# A minibinder against a DUF2267 protein from Tunicatimonas pelagia

The binder covered a largely helical surface of its target, a DUF2267 domain-containing protein from Tunicatimonas pelagia. The patch was mostly nonpolar, with phenylalanine, isoleucine, leucine and valine side chains, two loop tryptophans, and polar groups scattered among them. All structures and outcomes described here were computed, and none was measured.

Target sequence: MPKLSQYHRLHLTYLDEILVPIARELGYSENTEQALALIESLFSTICRILPFSQAIQLFTALPLPFQALTLGRWEVDRWLPNPITSLSDLLDEVVASHPQLYPKGETGKVLAQHTLLAIMKVVSVHTSPPELEQIISVLPSDARERIYASIALYHHNQINTPTSKVSTL

Starting binder, 67 residues: GKLLNNVFRSEEEKRRFRRHLAEKLGLSEQLTDEEVEALFFSDDKDIQRAYVSFRRMKMREEFGLDN

The two are predicted to dock like this:
């Protein structure tokens, strides 16, 4: 965590505008360290298992704070590509790789899915449509519809919500 | 090709990466874009380490984290 804490202090505006909304989606608005650990678990797993060309394709489309977080956890020596073809298998790998972070059983897998969806909702606000597609295209194909549906609902709620701040949501 | 243009934002960035490859791995600075792109499809961890170290260097430069 030292690398991310240093980055966070130096570039606070981006991380607060991205990290806080994700933490809120997960129900951790006062515990951003827990939310951050969950976010790290997703990106580190993805970079470890994707073919390298796909991992760098995802990485280059990420907002800068997530690029910095990913670089801090990008352990090339642990790279072990895994032909994961389903969202369920990806989530299993995230949970299996981080047993101290995720509850056992289905609860842990649900948390991993909520974390992925929260990340994608907030990322979609800070990327262009081509950048967002670049990220989604390297994830399992059965995750695609769920991610885009979650993003669409998220944007719909943002547009139709009267001017309201964090305290009412 | 298409991957390389997604990964690098400018011709200068591509040139800096070729120099980084030459410094770390002894590769030619005259590699074509197609040859550099092909390296990303290899299973060569030295290439992967070189890319990640390049991105870490650029992140430090852009955000003033020169340690």

The binder's fourth helix made most of the contacts, running from the target's W79 and F52 past W74 and L71 to L64. Its first and third helices met the target around S53, I56 and T60. Each round made two replacements in the best design so far and was judged against it.

## Round 1: L3H and R49Q

Binder L3 only grazed the target's S53 and Q57, while R49 lay against target V76 and formed a salt bridge with D77. Replacing them with histidine and glutamine gave a large predicted loss, so the starting design was kept. H3 found no stable contact, and Q49 hardly reached V76 or D77. Removing the charge that paired with D77 was the likeliest cause, although L3H may have contributed.

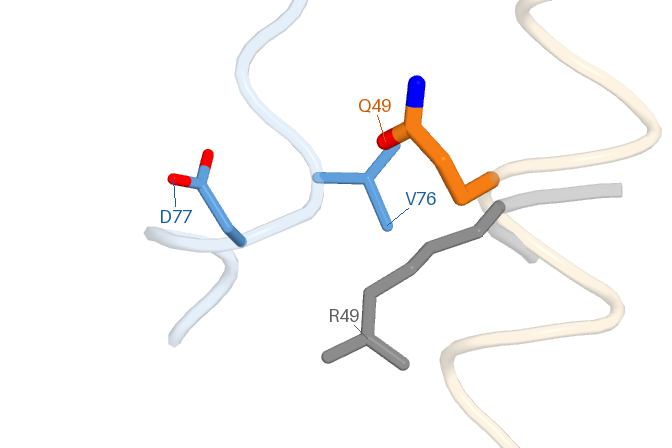
R49Q beside target V76 and D77, with the old side chain in gray, the new one in orange and target residues in blue. Each close-up shows one of several predicted models, with close polar atoms joined by dashes; the text goes by what most predictions agree on, which may be fewer bonds.

## Round 2: Q48M and Y51F

In the fourth helix, Q48 rested on the target's F52 and W79, and Y51 on its F52 and I56. Methionine and phenylalanine in their places brought a predicted gain, and this became the best design so far.

Both kept the old partners, with M48 adding target V76 and F51 adding F59 and W74. Hydrogen bonds also appeared between the backbones of binder F40 and target S53, and from binder R55 to target Q67. Shedding an amide and a hydroxyl plausibly suited this oily patch, but the credit could not be divided.

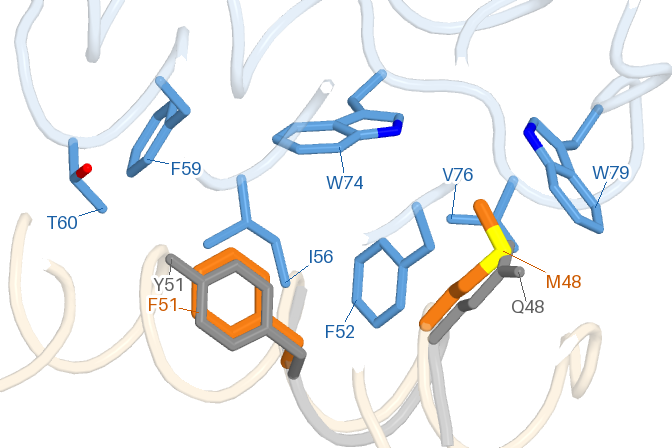
Y51F and Q48M among target F52, I56, F59, W74, V76 and W79.

## Round 3: I47V and M48V

Valine replaced both I47, which just brushed the target's F52, and M48, which contacted its F52, V76 and W79. The result was a predicted loss, and neither was kept. V47 settled against F52 and V48 retained methionine's partners, so the contacts offered little explanation. A short, β-branched side chain may have filled the space at 48 less well, and valine is also a poorer helix former.

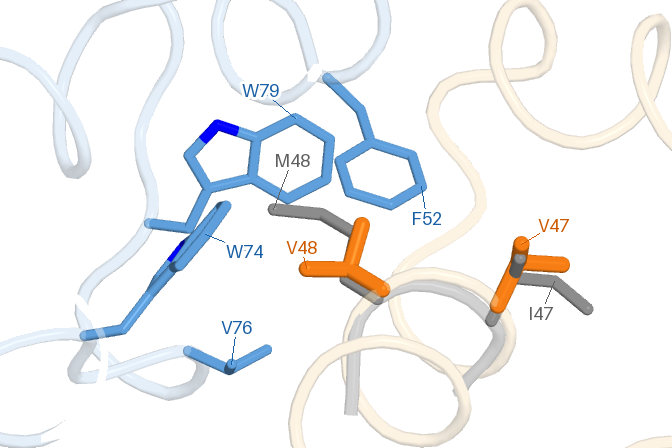
M48V and I47V near target F52, W74, V76 and W79.

## Round 4: D43T and F51L

D43, in a binder loop, leaned on the target's W79, and F51 met its F52, I56, F59 and W74. With threonine and leucine there, the predicted loss was large and the variant was dropped. It could no longer be placed on the target with confidence. Leucine may have been a poor substitute for a flat ring among so many aromatic neighbours, though an effect of T43 on the loop could not be excluded.

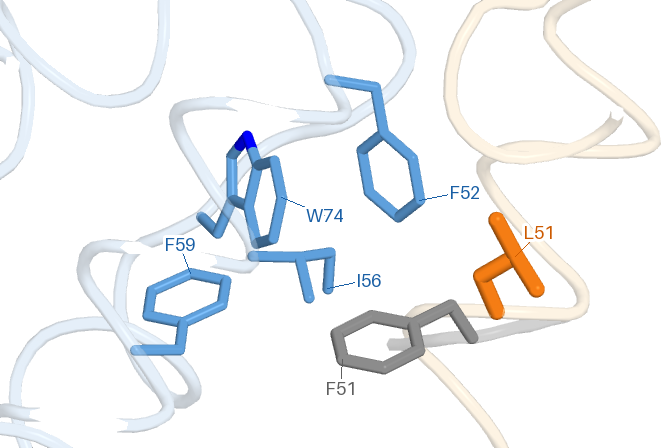
F51L with target F52, I56, F59 and W74.

## Round 5: V7L and N67D

V7 in the first helix sat on the target's I56 and T60, whereas the terminal N67 had no lasting contact. The change to leucine and aspartate was rejected as a predicted loss. L7 kept the same partners and D67 stayed free. Binder L3 left target S53, hinting that the bulkier leucine nudged the first helix, but the cause remained uncertain.

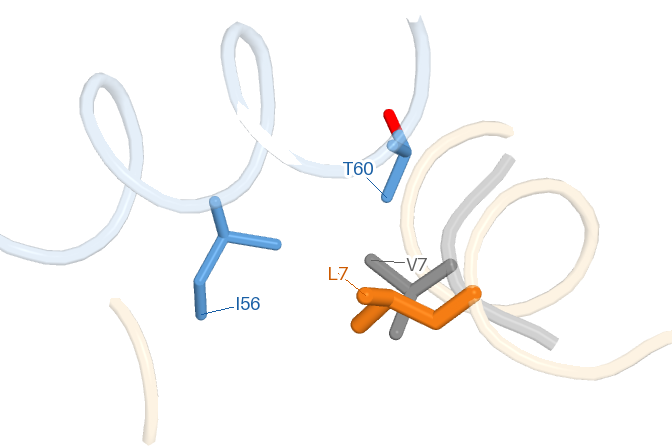
V7L against target I56 and T60.

## Round 6: F63V and L65Y

Near the binder's C terminus, F63 touched the target's L10 and L64, and L65 touched its Q6. Valine and tyrosine left the prediction essentially unchanged and were not adopted. V63 held only L10, and Y65 skimmed Q6. Thinning these contacts at so little cost suggested that this end contributed modestly.

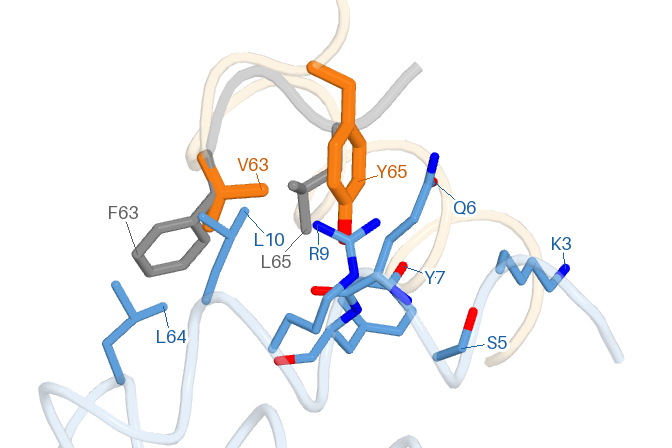
F63V and L65Y near target Q6, Y7, L10 and L64.

## Round 7: F40M and L65T

F40 in the third helix lay on the target's F52 and I56, with a backbone hydrogen bond to S53, and L65 met target Q6. A large predicted loss followed their replacement by methionine and threonine, and both were discarded.

M40 still reached F52 and I56, but the hydrogen bond was gone, and T65 scarcely met Q6. Since position 65 had just tolerated tyrosine, F40M was the stronger suspect. The rigid ring may have helped seat the backbone against S53.

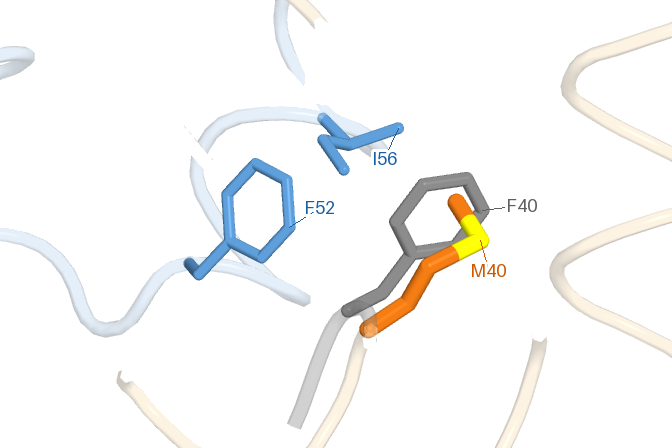
F40M beside target F52 and I56.

## Round 8: E62Q and L65F

Here glutamine replaced E62, which lightly touched the target's L64, and phenylalanine replaced L65, next to target Q6. There was no appreciable predicted change, so the round 2 design stayed. Q62 remained marginal, while F65 added target L10 to Q6. Extra contact at this probably mobile end seemed to count for little.

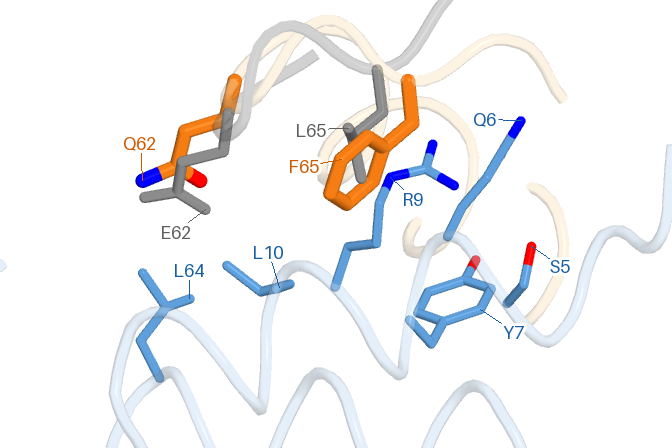
L65F and E62Q near target Q6, L10 and L64.

## Round 9: V7R and V52D

Binder V7, on the target's I56 and T60, became arginine, and binder V52, on its W74 and V76, became aspartate. The pair produced a large predicted loss and went no further. No reliable binding arrangement emerged. Both replacements put a charge where a nonpolar side chain had been packed, and the cost of stripping water from either could have been enough.

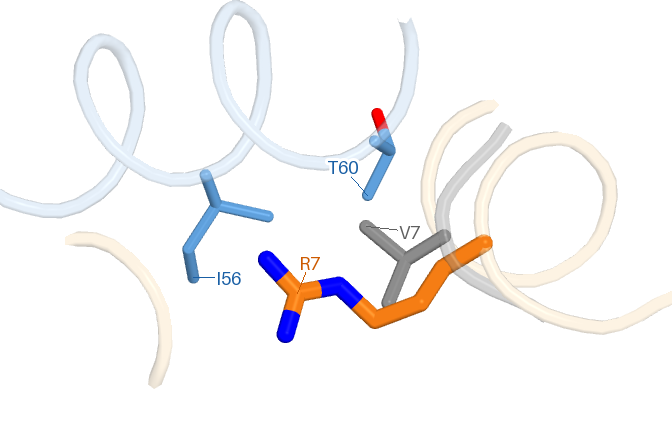
V7R, laid onto the earlier design's pose, beside target I56 and T60.

## Round 10: R9A and L65F

Alanine replaced the loop residue R9, which had faint contact with the target's T60 and E131, and phenylalanine again replaced L65, beside target Q6. This combination came out as a predicted loss and was set aside.

A9 had no persistent partner, and F65 now lay on target Y7. Because L65F had been part of a neutral pair in round 8, suspicion fell on R9A. The arginine may have offered a loose attraction to E131 or steadied its own loop.

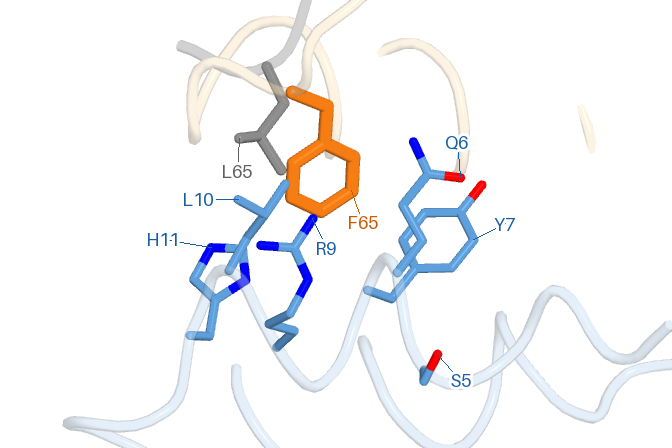
L65F near target Q6, Y7, L10 and H11.

## Round 11: D43E and F63L

D43, against the target's W79, was lengthened to glutamate, and F63, against its L10 and L64, became leucine. The prediction stayed about level, and neither was carried forward. E43 still met W79, and L63 shifted to target Y7 and L10. Preserving the acid at one site and a nonpolar group at the other was apparently sufficient here.

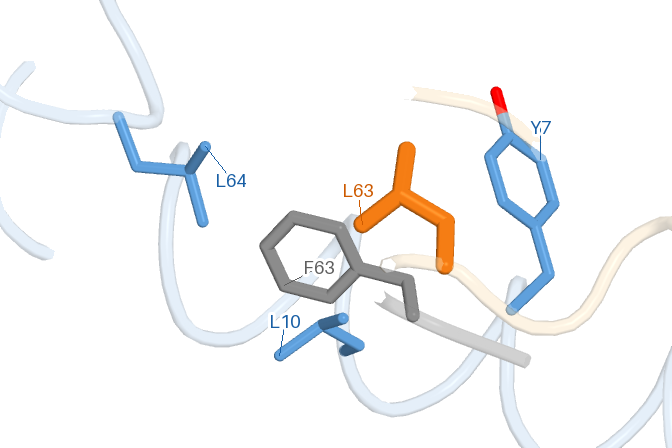
F63L with target Y7, L10 and L64.

## Round 12: M59V and D66N

M59 reached across the target's L64, Q67, A68 and L71, while D66 was barely within range of its Q6. Valine and asparagine led to a predicted loss, leaving the round 2 design in place. V59 retained only L71, and N66 had no regular contact. Most likely valine was too short to span the surface that methionine had covered.

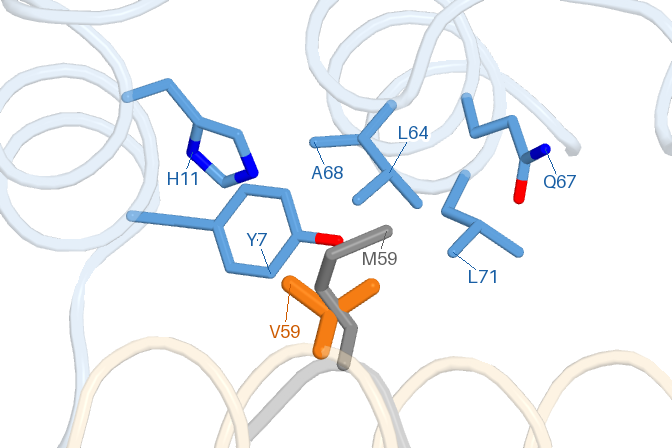
M59V facing target L64, Q67, A68 and L71.

## Round 13: M48H and V52L

Histidine replaced M48, which lay on the target's F52, V76 and W79, and leucine replaced binder V52, which lay on its W74 and V76. Together they yielded a predicted gain and became the best design so far.

Both kept their predecessors' partners, while binder F51 lost target F59 and W74, and binder F40 lost target F52. The contacts alone therefore did not explain the gain. Leucine may have fitted more snugly and favored the helix, and histidine offered a ring to aromatic neighbours, but neither was tested alone.

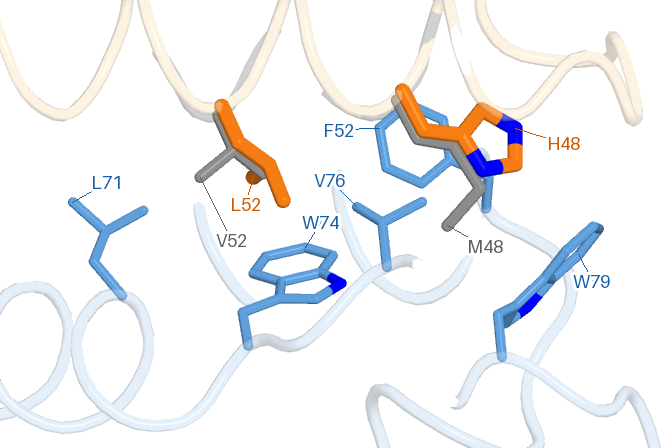
M48H and V52L among target F52, L71, W74, V76 and W79.

## Round 14: L3F and H48M

L3, now resting on the target's S53 and Q57, became phenylalanine, and H48, on its F52, V76 and W79, returned to methionine. The predicted outcome was roughly a tie, so the round 13 design was retained. F3 met S53 and I56, and M48 kept histidine's partners. This hinted that V52L had supplied much of the previous gain, unless F3 was masking a cost of losing histidine.

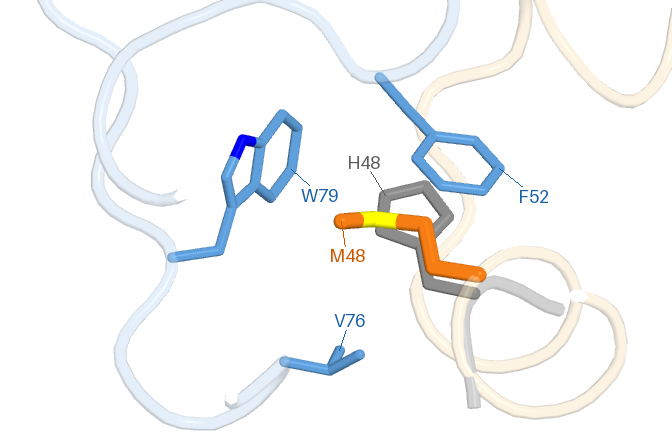
H48M against target F52, V76 and W79.

## Round 15: D43R and E62S

Arginine replaced D43, beside the target's W79, and serine replaced E62, at the fringe of its L64. Removing both acids meant a predicted loss, and the variant was not kept. R43 still touched W79 and S62 still grazed L64, so the contacts gave no reason. With glutamate tolerated earlier at 43, a preference for negative charge there was one possibility.

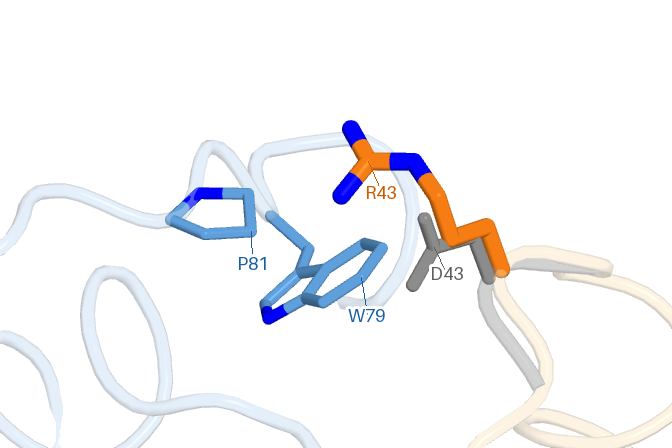
D43R near target W79 and P81.

## Round 16: L3F and F63L

Phenylalanine again replaced L3, on the target's S53 and Q57, and leucine replaced F63, which now met only target L64. The two amounted to a predicted loss and were rejected.

F3 held only S53, L63 hardly touched L64, and binder F40 lost its backbone hydrogen bond to S53. Each replacement had appeared in a neutral pair before, so small costs may have added up, or the effects depended on the surrounding sequence.

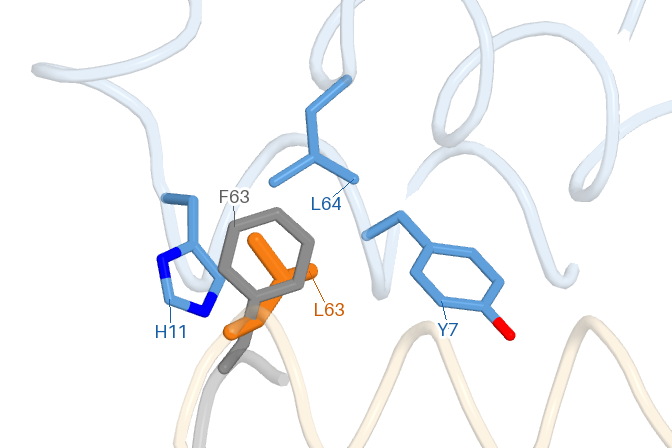
F63L near target Y7, H11 and L64.

## Round 17: H48S and L65Q

H48, against the target's F52, V76 and W79, became serine, and L65, by now without a consistent contact, became glutamine. The predicted loss was large, and neither was kept. S48 still met F52 and V76 but lost W79, while Q65 remained unengaged. Serine was probably too small for this site, in keeping with the loss seen with valine.

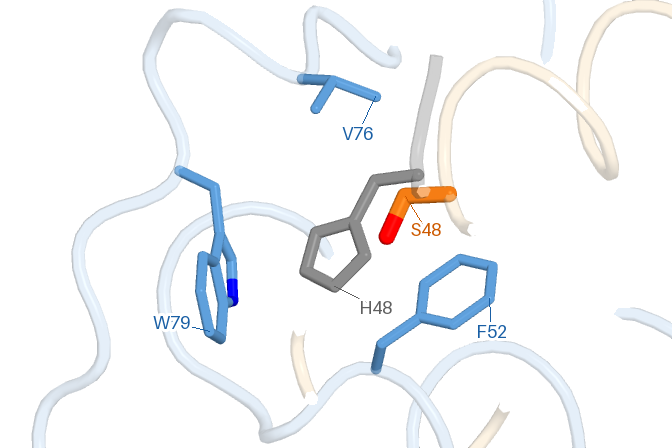
H48S with target F52, V76 and W79.

## The best design and what the target wants

The round 13 design was the best overall. It differed from the start by Q48H, Y51F and V52L, a large predicted gain in all, and its interface was modelled with confidence.

Final sequence: GKLLNNVFRSEEEKRRFRRHLAEKLGLSEQLTDEEVEALFFSDDKDIHRAFLSFRRMKMREEFGLDN

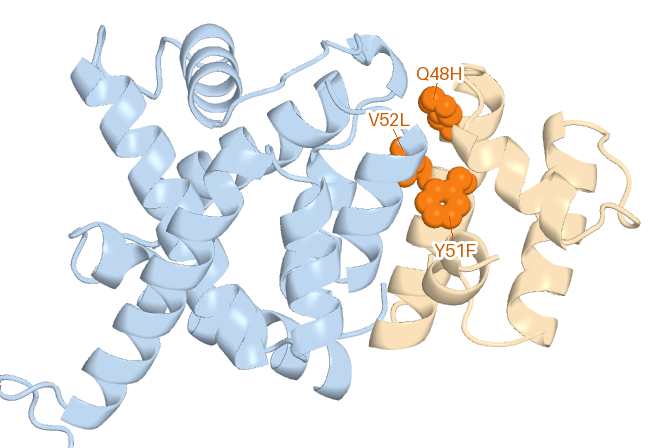
The whole final complex, with the target in pale blue, the binder in pale orange and side chains that differ from the start as orange spheres.

Since replacements came in pairs, preferences at single positions remained inferences. The predictions favored a fourth helix that filled the target's aromatic patch: histidine or methionine at binder position 48 against target F52, V76 and W79, phenylalanine at 51 against F52 and I56, and leucine at 52 against W74 and V76. They also favored keeping binder F40 by target S53 and I56, the compact V7 on target T60, the long M59 on target Q67, A68 and L71, and R49 paired with target D77. Binder R55 and R56 hydrogen-bonded to target Q67 and to the backbone of L71 and W74, respectively, but were never varied.

The predictions disfavored small side chains at binder positions 48 and 59, loss of the ring at 40 or 51, and charge at the nonpolar positions 7 and 52. Keeping R9 and an acid at 43 looked prudent, while changes to the C-terminal residues brought no predicted gain.